Side-chain replacements in a minibinder against FlgB

The target was the bacterial flagellar basal body rod protein FlgB.

Target sequence: MIDHILGSDNYQLSLKLLDAAALRHQAIATNLANAETPGFKRIDLAPTFEQQLADHMRNPSNGSIDSIRPTLAQDPTARSEREDGNNVEIDRELLEMNRNALEYQFLTQYASDSIKRLKTAITGRVS

Starting binder sequence: NDEVIRLIKQVENMLKMSLKALKKVYKKAKKRGDKRRMKKTYKNGKKQIKSAKKSIKTLKSAL

Here is the predicted structure of the unmutated complex.
């Protein structure tokens, strides 16, 4: 996922990915809160979000990046389901939380560097 | 920008909710006697949330 950002060429993309990372954290928190709720199925980012972003990057003139919104959906790739119908695996959710936190770190640093470059390009006088 | 400031606040709120959920799961694991198994994963998750908060502070200082 991070590889699709490539360089400093799209600040708006980094903000969109931060929004997605925030939603993924919300999904993970919801999954953890419902880890013992009978019948609960884990949620995650809808799998088409990354595909939609990749398609936009190949053809940026074909649409607005603002129309590509991260959404949450039931995870169709869940590995196992317990007797009560719940498919949340706490160990998996904690690992996904760790991975998502690393994505936050990368994306916020990237956005911060982009803002600093923009301020410098505009002028040092306004800082 | 104003858009970045709103996003930062959204991310901070989500990190607080994630930490709250992590603590809730750990408390349940403690009650069930699963504390040892979950202890390292819980500590690592909390550490990663702290690191994400630090990264957000860096972004805020860039504004």
């Amino acid at each position: 996922m991070i590889d699709h950002i490539l360089g400093s060429d799209n600040y708006q993309l980094s903000l969109k990915l931060l929004d997605a990372a925030a939603l993924r954290h919300q999904a993970i928190a919801t999954n953890l809160a419902n880890a013992e709720t009978p019948g609960f199925k884990r949620i995650d980012l809808a799998p088409t979000f990354e595909q939609q972003l990749a398609d936009h990057m190949r053809n940026p003139s074909n649409g607005s990046i603002d129309s590509i919104r991260p959404t949450l959906a039931q995870d169709p790739t869940a590995r196992s389901e317990r007797e009560d119908g719940n498919n949340v695996e706490i160990d998996r959710e904690l690992l996904e939380m760790n991975r998502n936190a690393l994505e936050y770190q990368f994306l916020t640093q990237y956005a911060s560097d982009s803002i600093k470059r923009l301020k410098t390009a505009i002028t040092g006088r306004v800082s | 920008n104003d858009e970045v400031i709103r996003l930062i606040k959204q991310v901070e709120n989500m990190l607080k909710m994630s930490l709250k959920a992590l603590k809730k799961v750990y408390k349940k694991a403690k009650k069930r006697g699963d504390k040892r198994r979950m202890k390292k994963t819980y500590k690592n998750g909390k550490k990663q949330i702290k690191s994400a908060k630090k990264s957000i502070k860096t972004l805020k200082s860039a504004l």

All structures and changes in binding described here came from computation, not measurement.

1. The first variant combined p.Thr41Asp, p.Ile49Phe and p.Ala62Trp in the binder's second helix. The starting design, the initial template, could not be placed reliably on FlgB, so the old contacts were unknown. In the model, these replacements appeared to leave it worse at binding. Placement remained uncertain, leaving no contacts to explain why.

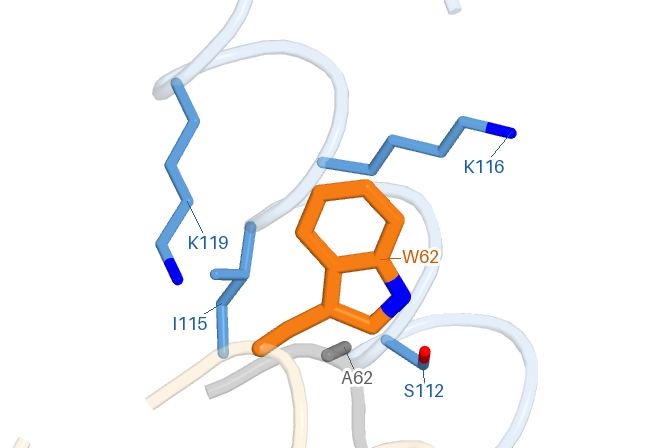
The p.Ala62Trp site, with the old side chain gray, the new one orange, and target Ser112, Ile115, Lys116 and Lys119 blue. Dashes in these pictures mark polar contacts in a single prediction; the description keeps to bonds found in a majority of the models.

2. The same template received p.Met17Ala, p.Thr41Lys, p.Gly45Ser and p.Ile56Val. With these introduced, we saw tighter predicted binding, and the variant became the template. It had a defined pose, in which binder Lys41 formed a salt bridge with target Asp91 and lay against Leu94. Binder Ser45 hydrogen-bonded to target Asn98, Val56 met target Tyr104, and Ala17 grazed target Ala29. Lysine plausibly suited its site by offering a charged tip on a nonpolar stem, although no replacement was tested alone.

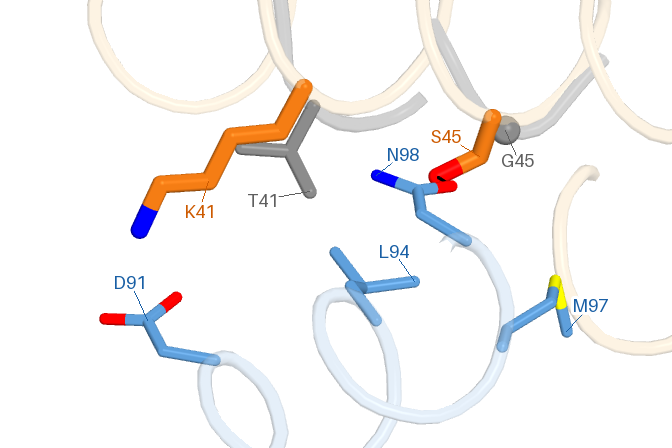
Replacements p.Thr41Lys and p.Gly45Ser with target Asp91, Leu94, Met97 and Asn98.

3. The replacement p.Ser51Gly removed a second-helix side chain resting against target Gln105. The resulting sequence was predicted to bind about as tightly, and the template was kept. Glycine only brushed Gln105, suggesting that the serine's contact contributed little.

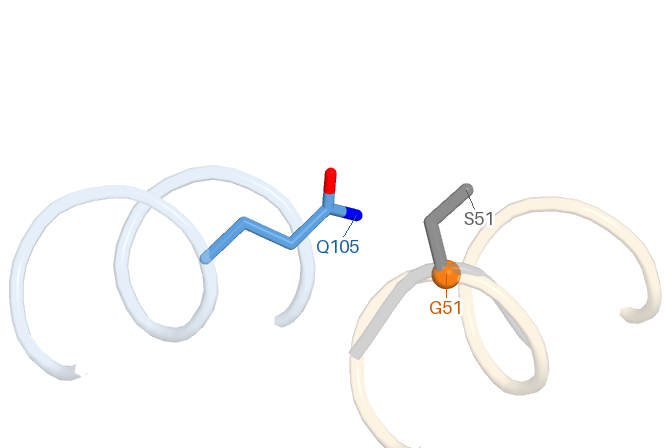
Replacement p.Ser51Gly with target Gln105.

4. In the first helix, p.Leu7Met, p.Gln10Trp and p.Val25Asn changed residues touching, respectively, target Leu15 and Asp19, Ala22, and Leu32 and Ile90. Judged against the template, they conferred diminished predicted binding. No reliable pose remained. Placing polar asparagine against hydrophobic side chains may have been costly, as may tryptophan's bulk.

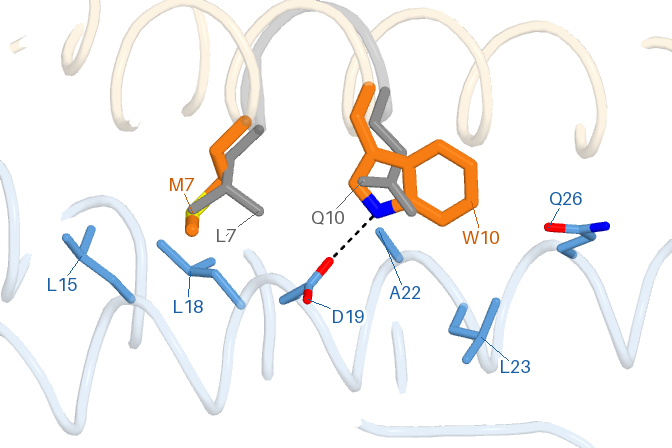
Replacements p.Leu7Met and p.Gln10Trp with target Leu15, Asp19 and Ala22.

5. Near the end of the second helix, p.Leu59His replaced a leucine lying against target Ala111 and Ser112. In the model, this appeared to leave the binder far worse at binding. Its placement became uncertain, possibly because the polar imidazole ring substituted poorly for leucine's hydrophobic packing.

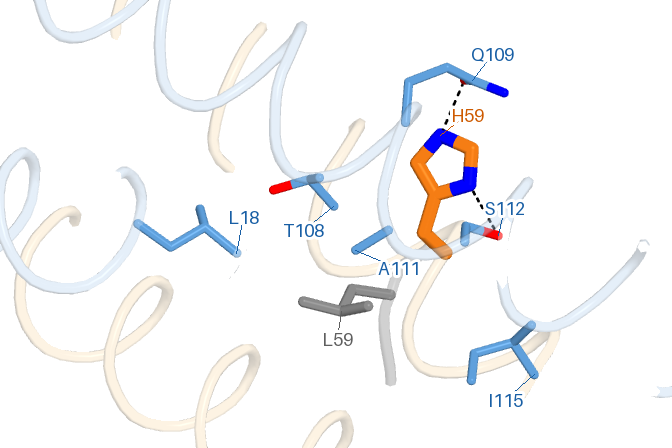
Replacement p.Leu59His with target Thr108, Ala111, Ser112 and Ile115.

6. The replacement p.Ser18Pro removed a first-helix serine that hydrogen-bonded to target His25. On introducing it, we saw looser predicted binding. Proline packed against target His25, Ala29 and Met97, but the hydrogen bond vanished, as did one between binder Gln48 and target Gln105. Lacking both a hydroxyl and a backbone amide hydrogen, proline probably sacrificed a polar contact while straining the helix.

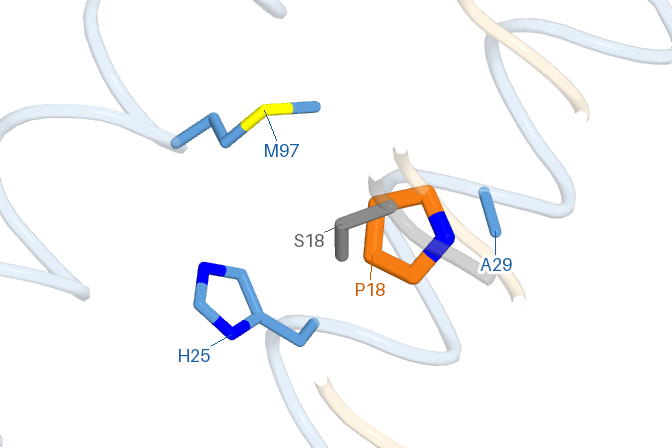
Replacement p.Ser18Pro with target His25, Ala29 and Met97.

7. Next came p.Leu22Met, p.Lys28Met and p.Leu59Phe. Binder Leu22 had grazed target Leu94, Lys28 had formed a salt bridge with target Glu36, and Leu59 had touched target Ala111 and Ser112. This sequence was predicted to bind far more loosely. It had no dependable pose. Neutral methionine could not preserve the salt bridge, one possible cause among several.

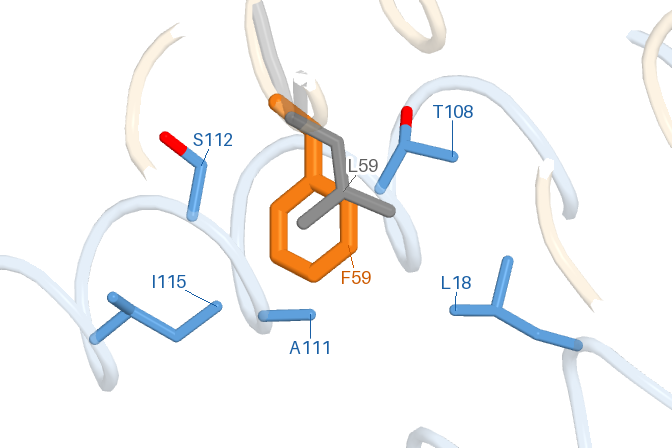
Replacement p.Leu59Phe, laid onto the template's pose, with target Ala111, Ser112 and Ile115.

8. Toward the binder's C-terminus, p.Ser55Thr, p.Val56Met and p.Leu63Trp changed residues contacting target Gln105, Tyr104 and Lys119, respectively, the last through the binder's backbone. Relative to the template, they conferred greatly diminished predicted binding. The variant could not be positioned with confidence. Every side chain had grown, so crowding was a plausible explanation.

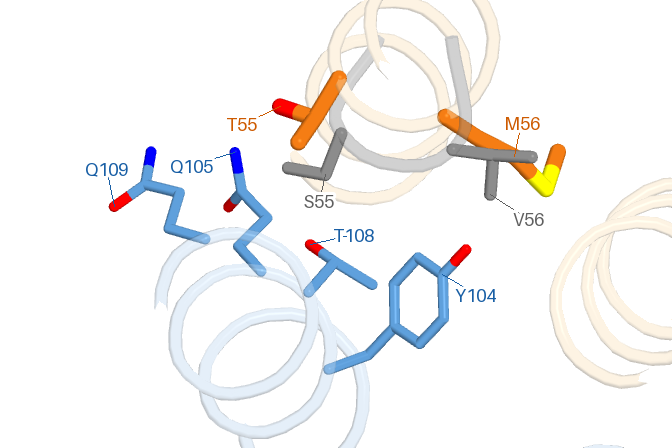
Replacements p.Ser55Thr and p.Val56Met with target Tyr104, Gln105 and Thr108.

9. The replacement p.Met14Ala shortened a first-helix side chain lying against target Ala22 and Gln26. In the model, it appeared to improve binding, and this variant became the template. Alanine still touched target Ala22, while binder Leu15 gained packing against target Tyr104, and binder Ser18 against target His25 and Met97. Some contacts elsewhere disappeared, but removing the long methionine may have let the helix settle more favorably overall.

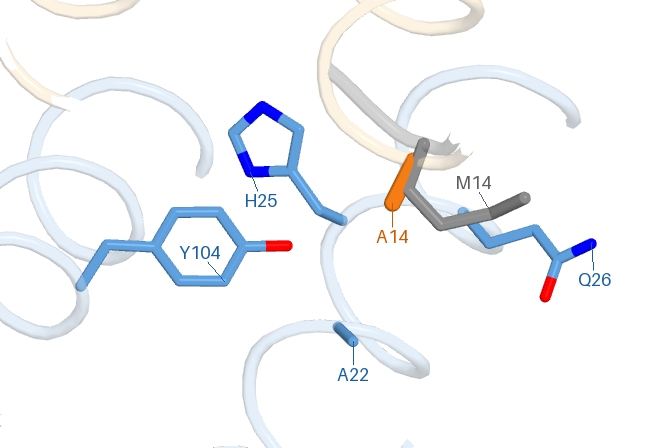
Replacement p.Met14Ala with target Ala22, His25, Gln26 and Tyr104.

10. The second helix received p.Arg36Lys, p.Asn44Thr and p.Gln48Leu. Binder Arg36 had lacked a steady partner, Asn44 had brushed target Asn98, and Gln48 had rested on target Asn98 and Leu102. With these replacements we saw tighter predicted binding, and all were carried forward. Their partners stayed the same. Leucine may have matched hydrophobic target Leu102 better than glutamine did, but its contribution was not isolated.

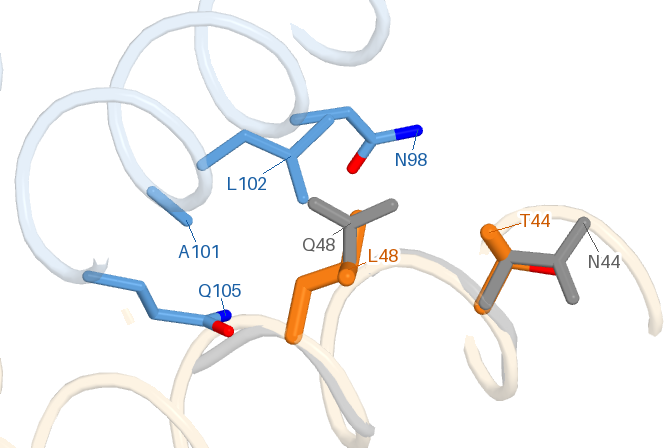
Replacements p.Gln48Leu and p.Asn44Thr with target Asn98 and Leu102.

11. This variant combined p.Leu15Gln, p.Ser18Gln and p.Met38Asn. Binder Leu15 had touched target Tyr104, Ser18 had hydrogen-bonded to target His25, and Met38 had skimmed target Ile90, Asp91 and Leu94. The sequence was predicted to bind far more loosely. Binder Gln18 still bonded to target His25, but Gln15 and Asn38 made no lasting contact. Lost hydrophobic packing may have outweighed the contacts gained.

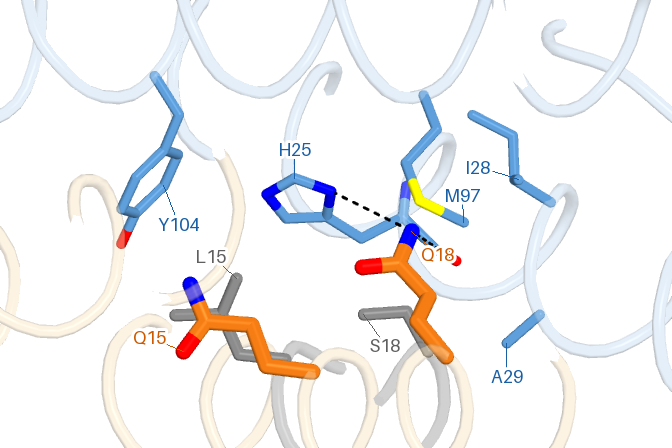
Replacements p.Ser18Gln and p.Leu15Gln with target His25, Met97 and Tyr104.

12. The pair p.Met38Lys and p.Leu59Thr changed that same lightly engaged methionine and the leucine now contacting target Thr108, Ala111 and Ser112. Against the template, the pair conferred much weaker predicted binding. No trustworthy pose emerged. Threonine may have been too short and polar for this patch, although the lysine could also have contributed.

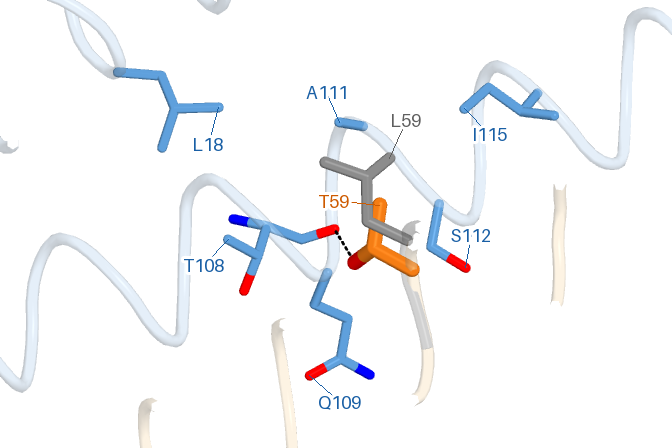
Replacement p.Leu59Thr with target Thr108, Ala111 and Ser112.

13. In the first helix, p.Val11Gly and p.Lys28Arg replaced a valine touching target Tyr104 and the lysine paired with target Glu36. In the model, they appeared to leave the binder far better at binding, and both entered the template. Binder Arg28 kept the salt bridge and added packing against Glu36, while Gly11 grazed target Ala22 and Tyr104. Binder Arg6 gained a salt bridge with target Asp19, and Val4 and Gln10 met target Leu15 and Ala22, respectively. Reduced bulk, arginine's broader charged group, or both may have seated the helix better.

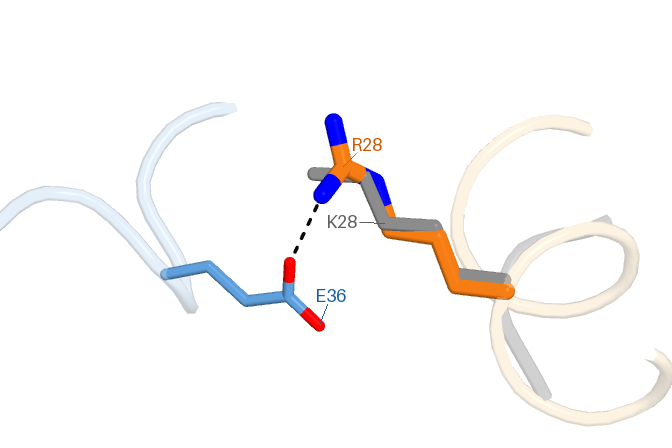
Replacement p.Lys28Arg with target Glu36.

14. The replacements p.Ala14Ile and p.Ser45Thr enlarged an alanine touching target His25 and Gln26 and a serine bonded to target Asn98. On introducing them, we saw roughly steady predicted binding, and neither was retained. Both kept their partners, with isoleucine adding target Ala22 and threonine adding target Met97. Losses elsewhere, including binder Ile49's contact with target Met97, may have offset these gains.

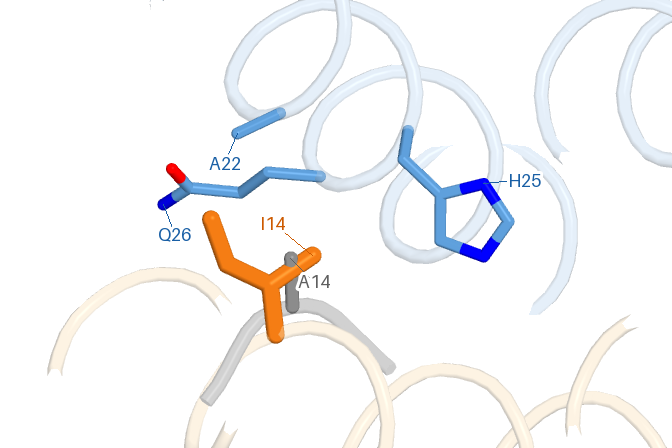
Replacement p.Ala14Ile with target Ala22, His25 and Gln26.

15. Next were p.Leu15Ile, p.Ala21Leu, p.Leu59Ile and p.Leu63Ile. The old residues had contacted, in order, target His25 and Tyr104; Ala29; Thr108, Ala111 and Ser112; and Lys119. This sequence was predicted to bind much more loosely. Binder Leu21 additionally reached target Leu32 and Ala33, and Ile63 kept its backbone bond. However, binder Ile15 lost target His25, Ile59 lost target Ala111, and Arg6 lost its salt bridge. Altered branching or added bulk probably disturbed the fit, even though every position stayed hydrophobic.

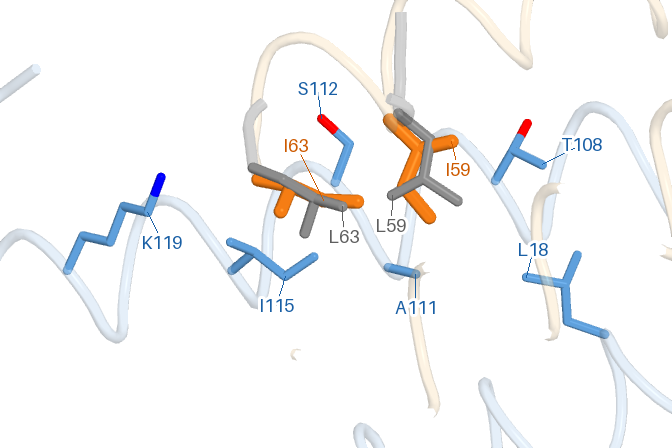
Replacements p.Leu59Ile and p.Leu63Ile with target Thr108, Ala111, Ser112 and Lys119.

16. This variant carried p.Arg6Ala, p.Leu7Pro and p.Ile49Met. Binder Arg6 had paired with target Asp19, Leu7 had covered target Leu15, Leu18 and Asp19, and Ile49 had touched target Met97. Judged against the template, the set conferred diminished predicted binding. Methionine added target His25, but alanine had no steady partner and proline retained only target Leu18. The missing salt bridge and reduced packing were likely contributors.

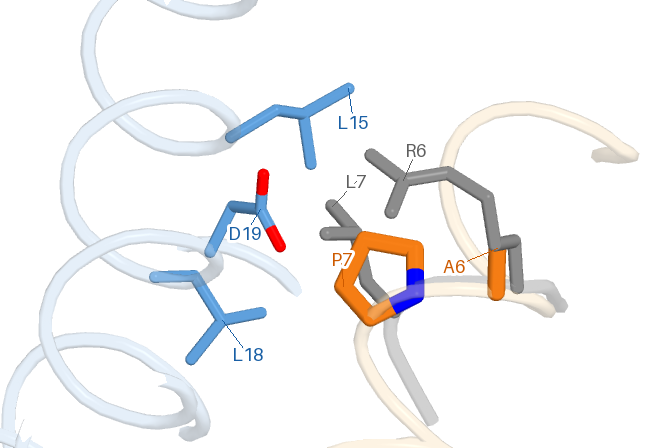
Replacements p.Leu7Pro and p.Arg6Ala with target Leu15, Leu18 and Asp19.

17. The pair p.Leu7Ile and p.Ser45Tyr changed the same leucine and the serine bonded to target Asn98. In the model, the binder appeared far worse at binding. Isoleucine kept leucine's partners, whereas tyrosine packed against target Leu94 and Asn98 and hydrogen-bonded to the Leu94 backbone instead. Binder Lys41 and Ile49 lost packing, suggesting that the large ring displaced its neighbors, though it was not tested alone.

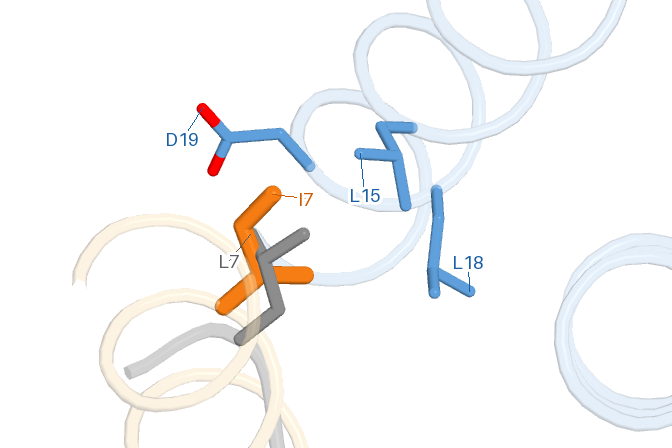
Replacement p.Leu7Ile with target Leu15, Leu18 and Asp19.

18. The reversions p.Ala14Met and p.Arg28Lys accompanied p.Lys16Asp and p.Lys41Val. Binder Ala14 had touched target His25 and Gln26, Arg28 and Lys41 had paired with target Glu36 and Asp91, and Lys16 had lacked a steady partner. With these introduced, we saw far looser predicted binding. Binder Met14 shifted to target Ala22, Lys28 kept only its salt bridge, and Asp16 stayed unengaged. Binder Val41 touched target Leu94 but could not pair with Asp91. That loss may have compounded the cost of the reversions.

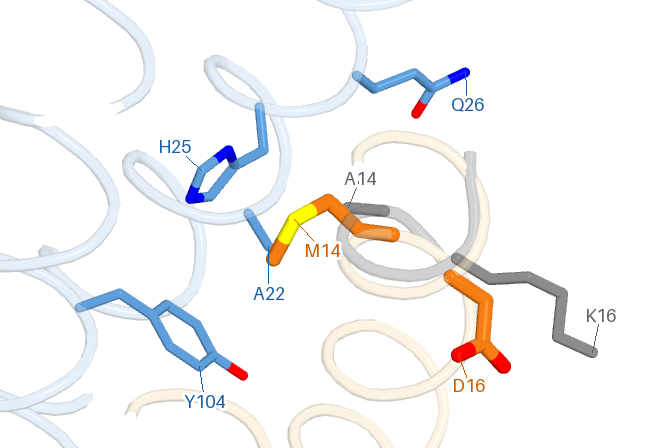
Replacements p.Ala14Met and p.Lys16Asp with target Ala22, His25 and Gln26.

19. The second helix received p.Leu48Lys, p.Ser51Val and p.Leu59Tyr. The old residues had contacted, in order, target Asn98 and Leu102; Gln105; and Thr108, Ala111 and Ser112. The sequence was predicted to bind with essentially unchanged tightness, so the template stood. Lysine kept leucine's partners, presumably through its nonpolar stem, and valine traded a hydrogen bond for packing. Tyrosine lay against target Ala111 and Ser112 and hydrogen-bonded to target Tyr11, perhaps offsetting the loss of binder Arg6's salt bridge.

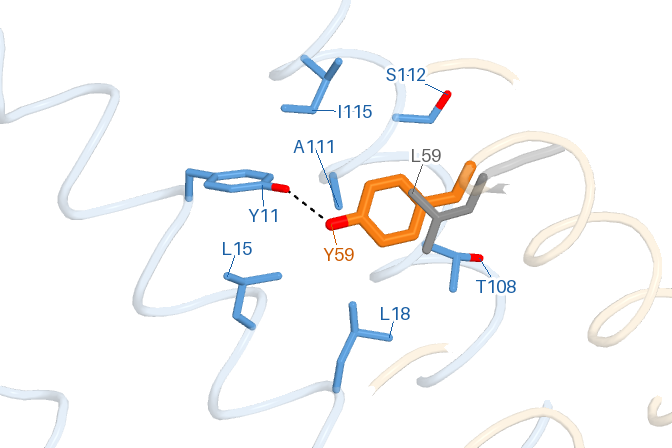
Replacement p.Leu59Tyr with target Tyr11, Ala111 and Ser112.

The best design overall was variant 13, which accumulated the replacements from variants 2, 9, 10 and 13. Its interface was confidently modelled, and it was predicted to bind far better than the starting design.

Final binder sequence: NDEVIRLIKQGENALKASLKALKKVYKRAKKRGDKKRMKKKYKTSKKLIKSAKKSVKTLKSAL

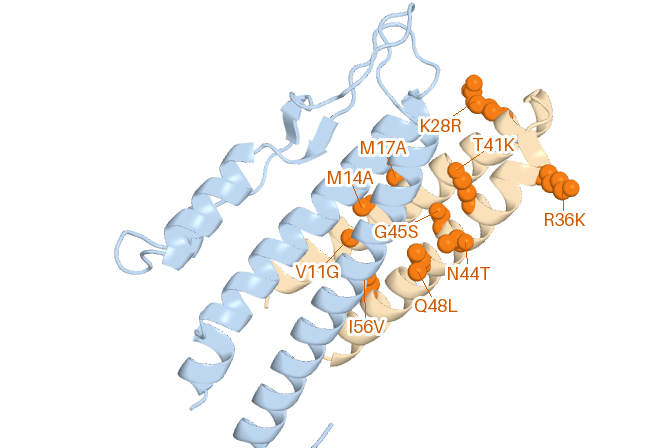
The final complex, with FlgB pale blue, the binder pale orange, and side chains differing from the start as orange spheres.

The predictions favored a binder whose two helices paired positive charges with FlgB's acidic residues: binder Arg6 with target Asp19, Arg28 and Arg32 with target Glu36, and Arg37 and Lys41 with target Asp91. Leucines at binder positions 7, 15, 48 and 59 supplied packing around target Leu15, Tyr104, Leu102 and Ala111, respectively. Small residues suited binder positions 11 and 14, and serines at 18 and 45 offered compact hydrogen-bond partners for target His25 and Asn98. Isoleucine at 14, threonine at 45, lysine at 48 and tyrosine at 59 were tolerated in combinations, and position 51 seemed permissive.

The clearest things to avoid, on the evidence of single replacements, were methionine at binder position 14, proline at 18 and histidine at 59. More tentatively, because they were tested in groups, the predictions disfavored removing the charges at 6, 28 or 41, placing a large ring at 45, making positions 15 or 25 polar, and exchanging binder Leu59 for threonine, isoleucine or phenylalanine.